# Side-chain requirements of a minibinder against a CheY-like response regulator

## The starting design and its site

The starting design is a 63-residue, three-helix minibinder that lays its first and third helices against a bacterial CheY-like response regulator. All structures and binding outcomes described here are computed, and none comes from an assay.

Target sequence: MASILVIDDDEALRLLLREMLEADGHRVHEAANGREGLALYRAQPTDLVITDILMPEQDGMEVILELTREFLDARVIAMTGASGEQNFLSVAKLFGARHILEKPFGADQIRRLVNYTLAH

Starting design: SPITKKSLRKTIWLLAIYMRENAPNYSEEDEERVERTLKEIKVVDSKDELERIAEEALEAAQQ

The two are predicted to dock like this:
Amino acid sequence: MASILVIDDDEALRLLLREMLEADGHRVHEAANGREGLALYRAQPTDLVITDILMPEQDGMEVILELTREFLDARVIAMTGASGEQNFLSVAKLFGARHILEKPFGADQIRRLVNYTLAH
Amino acid sequence: SPITKKSLRKTIWLLAIYMRENAPNYSEEDEERVERTLKEIKVVDSKDELERIAEEALEAAQQ
Repeated sequence: MASILVIDDDEALRLLLREMLEADGHRVHEAANGREGLALYRAQPTDLVITDILMPEQDGMEVILELTREFLDARVIAMTGASGEQNFLSVAKLFGARHILEKPFGADQIRRLVNYTLAH
Repeated sequence: SPITKKSLRKTIWLLAIYMRENAPNYSEEDEERVERTLKEIKVVDSKDELERIAEEALEAAQQ
């Protein structure tokens, strides 16, 4: 049982993630962009943040950098699209993302990564 | 979401901020290079060139 903030401009993917995470007993908050996500986290810090790093305005990288600088205990999983984004993975890790989730992914992959990130 | 020139420019900009705030031996030479890079990305219109600039900025930030 944890609180999780999901940040992704893709409404269908956000709904899928919510369904998968809620099925595991987590409480889910949603944001459609990085600015909204930052505001939600600052108002009510969650146990985990899952954010897409490539949104129209590149808000995901900004989210990672700002959260990890401002909150020492912030736990962020960065989501990335298909191959060709390797430099972006390295930037997300440099900025403090705990783990990377590559799209496409399944429910078991999400469950294991979330549980691992919350425990470590 | 696919990689765009806009997202690459933003990433390079964020790396520059990261360097200024986190590099332990950030010199005046580093600042001059960052400023040149930030000016360059405003005029570069090639995705491949922006990717190369991002790679160089990332390597510098990891030092």

Binder helix 1 sets Leu8, Thr11, Leu14, Leu15 and Tyr18 on a hydrophobic surface formed by target Met61, Phe88, Val91, Leu94 and Phe95. Alongside, binder Lys6, Lys10 and Glu21 form salt bridges with target Glu57, Glu62 and Arg69, respectively. Helix 3 brings Glu55 to target Asn87 and Leu58 to target Ser90 and Val91. At the binder's N-terminus, Ser1 hydrogen-bonds to target Asp9 and the backbone of target Leu54, while Ile3 rests on target Glu85 and Phe88.

Each mutant carries swaps in the binder and is compared with the template, the best design so far, from which it is made.

## Helix 3 and the Phe88 surface

The first mutant combines p.Leu8Gly, p.Glu55Trp and p.Leu58Ala, and its predicted binding is judged far worse than the template's. No reliable bound arrangement emerges, so its contacts are unknown. The swaps remove the leucines that cover target Phe88, Ser90 and Val91, and replace the hydrogen-bond partner of target Asn87 with a bulky ring. Lost packing is a plausible cause, and glycine may also loosen helix 1. The starting design remains the template.

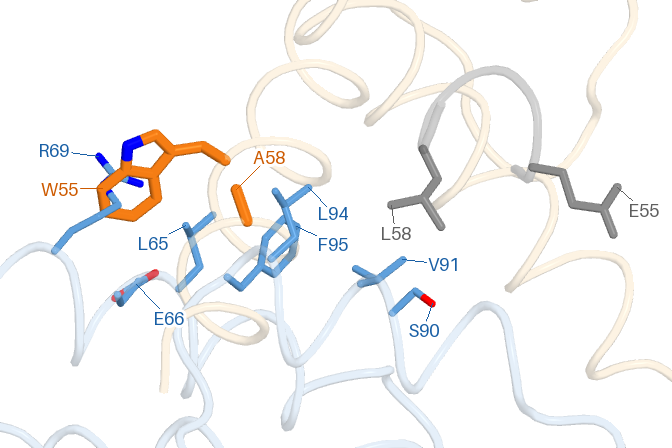
The swaps p.Leu58Ala and p.Glu55Trp are laid onto the earlier design's pose, with old side chains gray, new ones orange and target residues, including Ser90, Val91 and Leu94, blue. The close-ups each come from a single predicted structure, whose polar contacts are dashed; only those that persist from model to model count as bonds in the text.

Owing to p.Ile53Leu and p.Ala54Leu, the modelled complex strengthens greatly. Binder Ala54 has no lasting target contact, whereas leucine there reaches target Asn87 and Phe88. Position 53 stays out of the interface. Binder Tyr18 also gains target Leu65, although binder Leu15 loses target Val91 and binder Glu55 gives up its hydrogen bond and packing with target Asn87. Added hydrophobic cover on the aromatic ring probably explains the gain, but neither swap is tested alone. This mutant becomes the template.

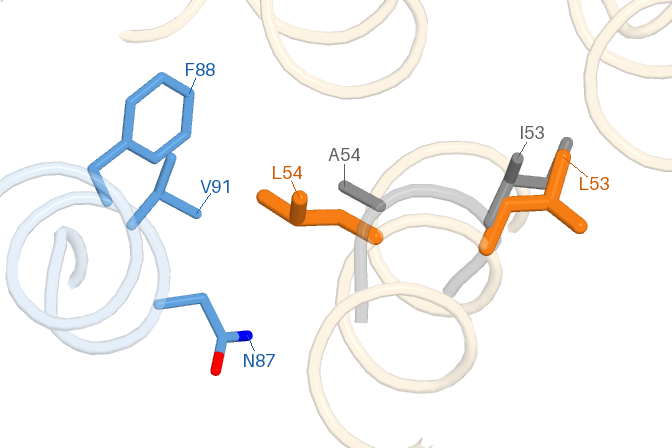
The swaps p.Ala54Leu and p.Ile53Leu are shown with target Asn87, Phe88 and Val91.

## The margins of the hydrophobic surface

The combination of p.Ser1Phe, p.Tyr18Gln and p.Glu55Asn is predicted to hurt binding severely. Binder Phe1 lies against target Leu54, Met55 and Pro56 but lacks serine's hydrogen bond to the target backbone. Binder Gln18 keeps target Leu65 and Phe95 while losing Leu94, and position 55 only grazes target Asn87, as before. The missing hydrogen bond and a polar amide on a nonpolar surface could both be costly. The template is retained.

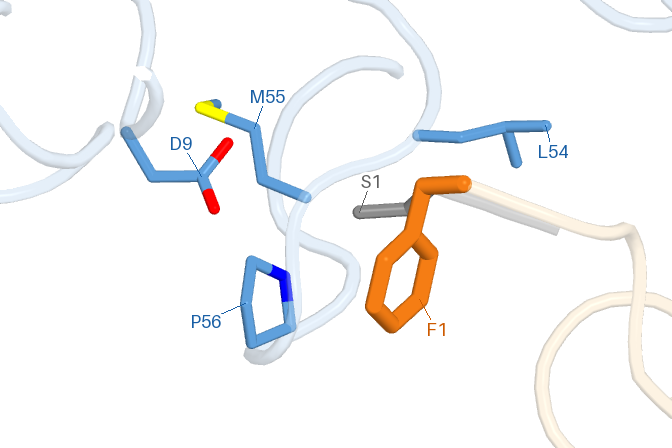
The swap p.Ser1Phe is shown with target Asp9, Leu54, Met55 and Pro56.

The set p.Tyr18Phe, p.Arg33Met and p.Val43Glu roughly matches the template in computed binding. Binder Phe18 meets target Leu65, Leu94 and Phe95 just as tyrosine does, suggesting that the hydroxyl is dispensable. Positions 33 and 43, on helix 2, make no persistent target contact before or after. These swaps are not carried forward.

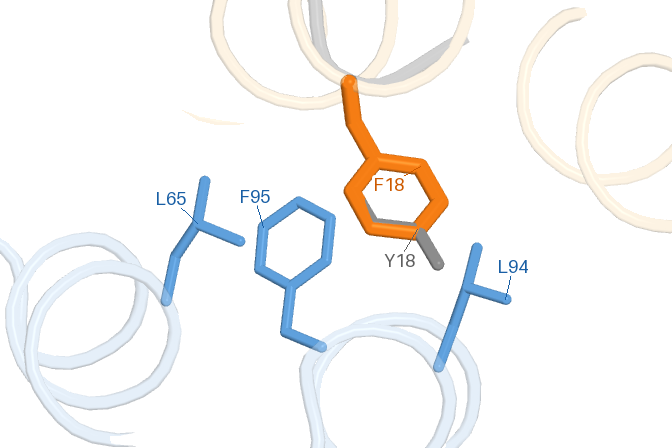
The swap p.Tyr18Phe is shown with target Leu65, Leu94 and Phe95.

Once p.Lys6Arg, p.Glu51Gln and p.Leu58Phe are made, the predicted interaction is badly undermined. Binder Arg6 and Gln51 only skim the target, while Phe58 keeps target Ser90 and Val91 and exchanges Asn87 for Leu94. Binder Leu15 and Glu55 even recover their earlier contacts, so the contacts do not explain the decline. The rigid ring may fit less well than leucine, and the template stands.

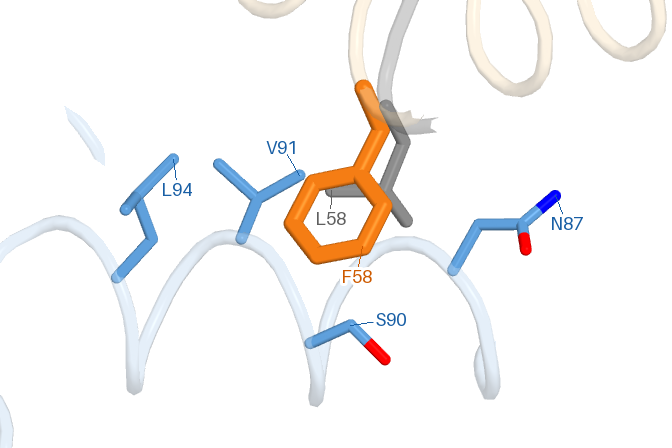
The swap p.Leu58Phe is shown with target Asn87, Ser90, Val91 and Leu94.

## The N-terminus and the contacting helices

The mutant carrying p.Leu8Ile, p.Trp13Glu and p.Ala23Arg is expected to bind more tightly than the template. Binder Ile8 covers target Phe88 as leucine does, and positions 13 and 23 remain off the interface. The new packing lies elsewhere, with binder Leu14, Leu15 and Glu21 settling against target Leu65, Val91 and Arg69, respectively. Helix 1 appears to seat more closely, though no single swap can be credited. All three enter the new template.

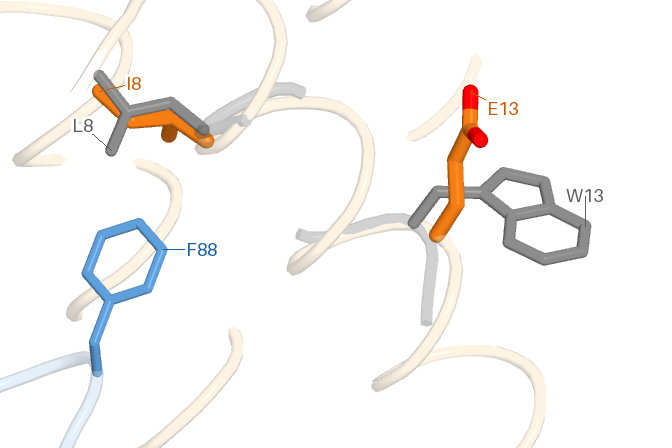
The swaps p.Leu8Ile and p.Trp13Glu are shown with target Phe88.

Set against this template, the p.Ser1Arg and p.Thr11Val mutant is judged about equivalent in predicted binding. Binder Arg1 keeps the hydrogen bond to the backbone of target Leu54 and trades packing there for a salt bridge with target Asp9. Binder Val11, similar in shape to threonine, adds target Gln58 and Phe88 to its Val91 contact, while binder Glu21 loses its packing on target Arg69. Gains and losses may cancel, and the template is unchanged.

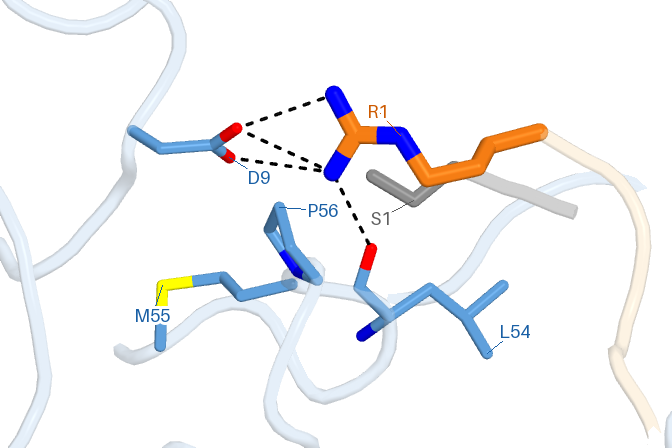
The swap p.Ser1Arg is shown with target Asp9, Leu54, Met55 and Pro56.

With p.Tyr18Met, p.Glu55Ser and p.Gln62Trp, the modelled complex weakens sharply. Binder Met18 retains target Leu65, Leu94 and Phe95, and the other two positions contribute little contact in either form. However, the salt bridge from binder Lys10 to target Glu62 disappears, as does the packing of binder Leu14 on target Leu65 and binder Glu21 on target Arg69. A flexible chain may brace helix 1 less well than a flat ring. The mutant is set aside.

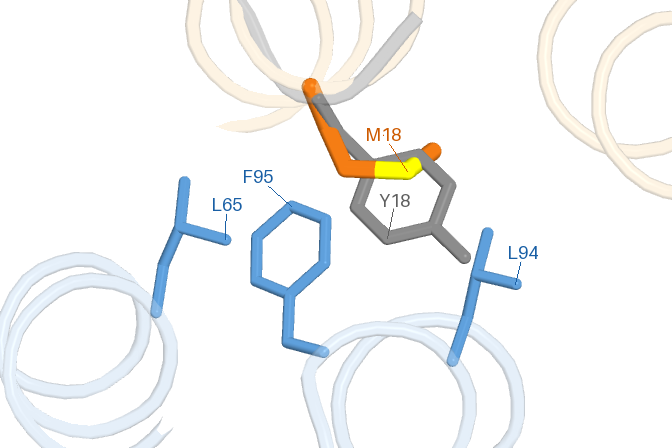
The swap p.Tyr18Met is shown with target Leu65, Leu94 and Phe95.

Pairing p.Ile8Thr with p.Leu58Glu greatly hurts predicted binding. The smaller, polar Thr8 scarcely reaches target Phe88, and binder Glu58 loses target Asn87 while placing a charge beside target Ser90 and Val91. The binder shifts on the target, and its Ile3 leaves target Glu85. Both swaps probably impose a cost by bringing polar groups onto a largely nonpolar surface, and neither is kept.

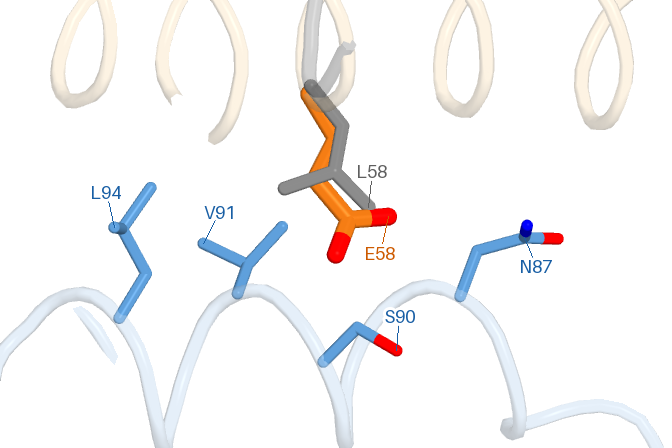
The swap p.Leu58Glu is shown with target Asn87, Ser90, Val91 and Leu94.

## The middle of helix 1 and positions beyond the interface

The set p.Leu14Pro, p.Glu51Asp and p.Glu55Lys underperforms the template in computed binding. Binder Pro14 keeps target Glu62 and Phe95 but loses Met61 and Leu65, while positions 51 and 55 still only brush target Asn87. Binder Thr11 picks up target Met61, and binder Glu13 comes close to the like-charged target Glu62. Reduced packing, repulsion and proline's strain on a helix may all contribute. The template is retained.

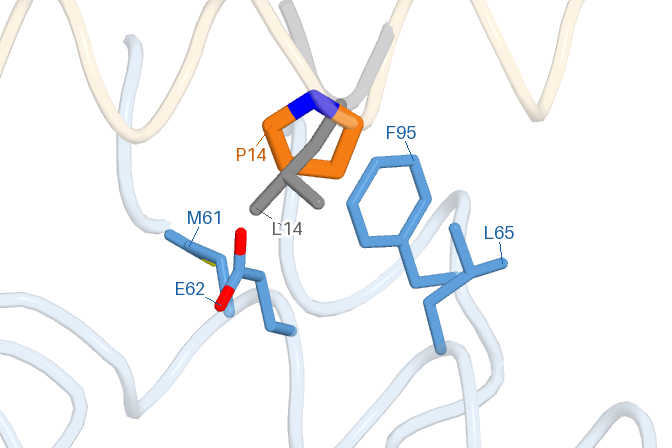
The swap p.Leu14Pro is shown with target Met61, Glu62, Leu65 and Phe95.

After p.Val43Ile, p.Ser46Asp and p.Arg52Glu are introduced, the predicted interaction is preserved at about the template's level. None of these binder positions engages the target steadily in either form, which probably explains why the added negative charge is tolerated. The swaps are not adopted.

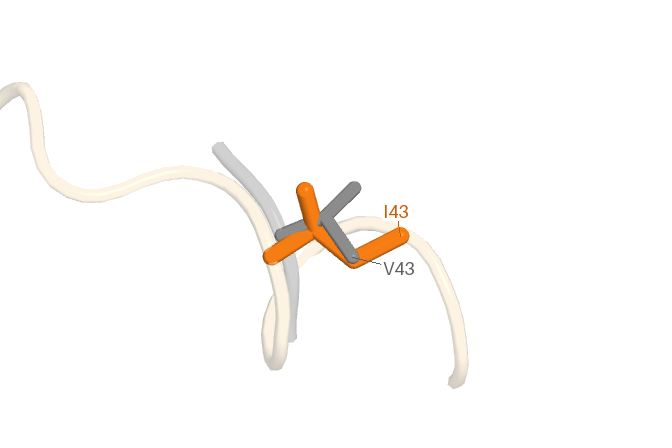
The swap p.Val43Ile is shown, with no target residue near enough to be drawn.

## Along helix 1 from the N-terminal loop

The mutant bearing p.Ser1Val and p.Leu15Asn is expected to bind far less tightly than the template. Binder Val1 touches target Leu54 and Pro56 but lacks the backbone hydrogen bond. Whereas binder Leu15 lies on target Val91 and Phe95, asparagine makes only glancing contact with target Leu94 and Phe95. Either the lost hydrogen bond or the lost hydrophobic cover could dominate. The template stands.

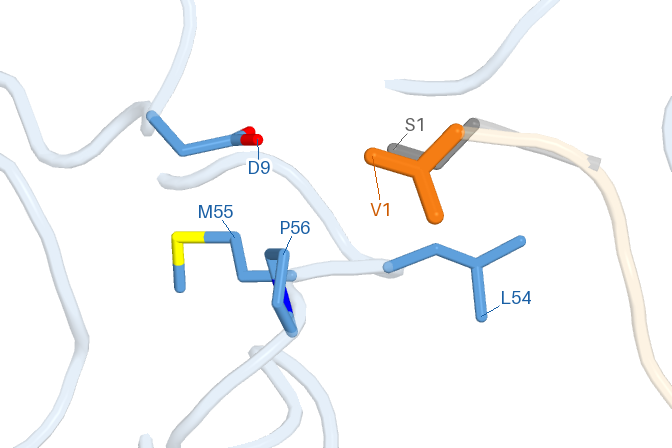
The swap p.Ser1Val is shown with target Asp9, Leu54, Met55 and Pro56.

Compared with the template, the p.Leu14Ile and p.Leu15Ile mutant is judged far worse in predicted binding. Binder position 14 loses target Met61 and Leu65, and position 15 loses target Phe95. Because isoleucine matches leucine in size and is similarly hydrophobic, shape is the likely cause: branching next to the backbone leaves less bulk at the tip and suits a helix less well. Both leucines stay.

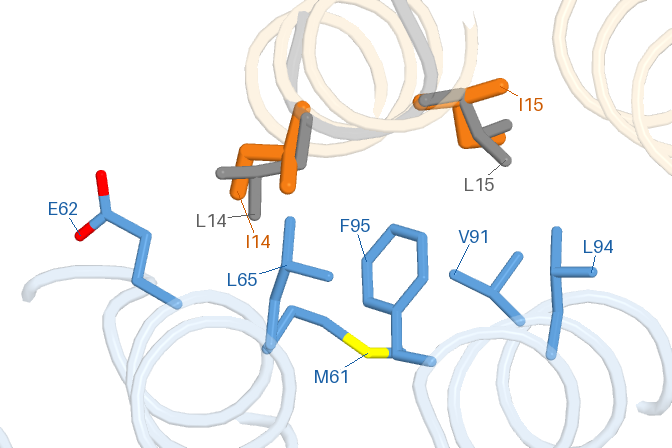
The swaps p.Leu14Ile and p.Leu15Ile are shown with target residues including Met61, Leu65, Val91 and Phe95.

As a result of p.Lys10Arg and p.Thr11Ser, the modelled complex weakens. Binder Arg10 maintains the salt bridge with target Glu62, but Ser11 loses target Val91 and only lightly meets target Met61 and Phe88. The absence of threonine's methyl group is the more evident explanation, although a cost from arginine cannot be excluded. Neither swap is kept.

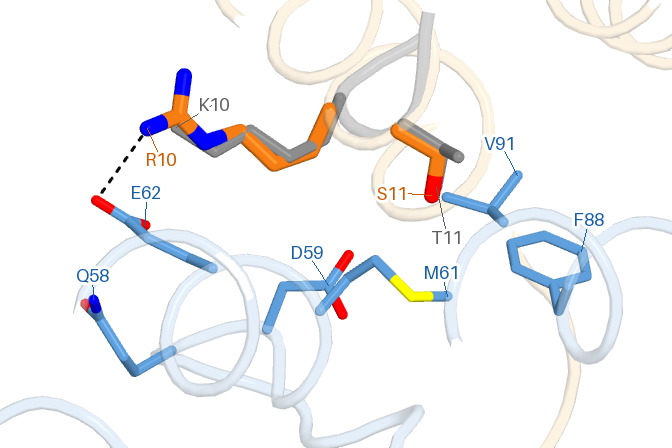
The swaps p.Lys10Arg and p.Thr11Ser are shown with target residues including Met61, Glu62, Phe88 and Val91.

Together, p.Thr11Phe and p.Tyr18Lys are predicted to hurt binding severely, and the mutant cannot be placed on the target with confidence. Phenylalanine may be too large for the space threonine occupies against target Val91, and lysine would bring a charge to target Leu65, Leu94 and Phe95. Both readings rest on the old contacts alone. The template is unchanged.

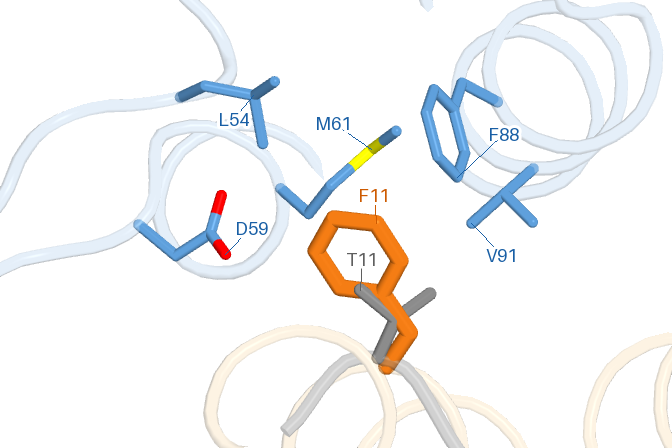
The swap p.Thr11Phe is shown with target residues including Met61, Phe88 and Val91.

The pair p.Ile3Leu and p.Leu14His falls far short of the template in computed binding. Binder Leu3 keeps target Glu85 and Phe88 and adds target Leu54, but binder His14 loses target Met61 and Leu65, as proline and isoleucine do. The salt bridge from binder Lys10 to target Glu62 and the packing of binder Glu21 on target Arg69 also vanish. The polar ring seems unable to reproduce leucine's fit, and the mutant is set aside.

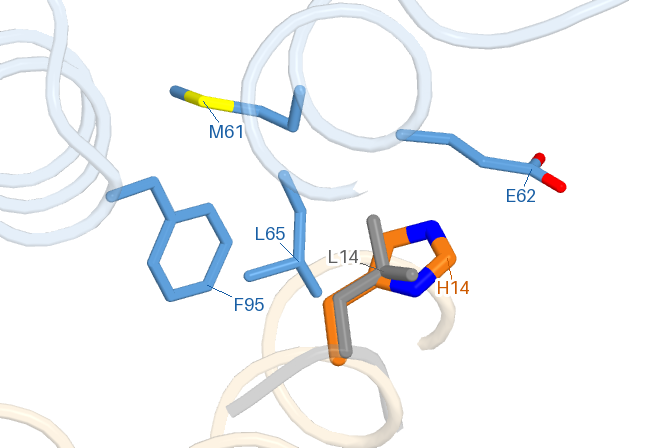
The swap p.Leu14His is shown with target Met61, Glu62, Leu65 and Phe95.

## The interface as a whole

The best design carries p.Leu8Ile, p.Trp13Glu, p.Ala23Arg, p.Ile53Leu and p.Ala54Leu. It is predicted to bind far better than the starting design, and its interface is modelled with confidence.

Final design: SPITKKSIRKTIELLAIYMRENRPNYSEEDEERVERTLKEIKVVDSKDELERLLEEALEAAQQ

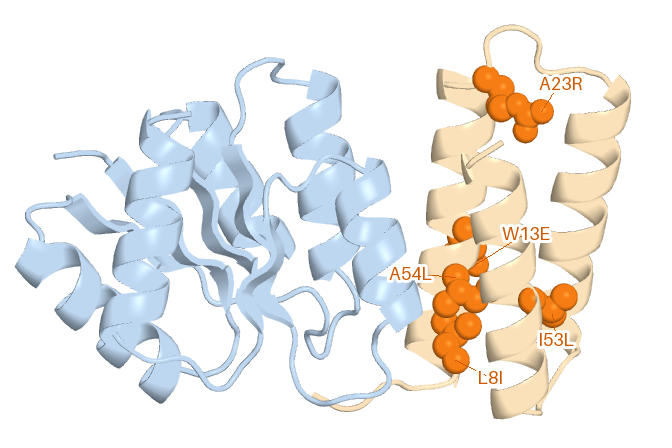
The final complex is shown with the target pale blue, the binder pale orange and the side chains that differ from the start as orange spheres.

Since every mutant combines swaps, preferences at single positions are inferences. The predictions favor close hydrophobic cover of target Met61, Leu65, Phe88, Val91, Leu94 and Phe95. On binder helix 1, this means isoleucine or leucine at position 8, a small branched threonine or valine at 11, leucines at 14 and 15, and tyrosine or phenylalanine at 18. Helix 3 completes the cover with leucines at 54 and 58. At the margins, the favored binder keeps Ile3 on target Phe88, a hydrogen bond from serine or arginine at position 1 to the target backbone, and salt bridges from Lys10 and Glu21 to target Glu62 and Arg69.

The predictions disfavor designs that shorten the main hydrophobic side chains or make them polar, remove the ring at 18, put phenylalanine at 11 or 58, or place a nonpolar residue at 1. Hydrophobicity alone appears insufficient, since even the paired exchange of leucine for isoleucine at 14 and 15 carries a large predicted cost.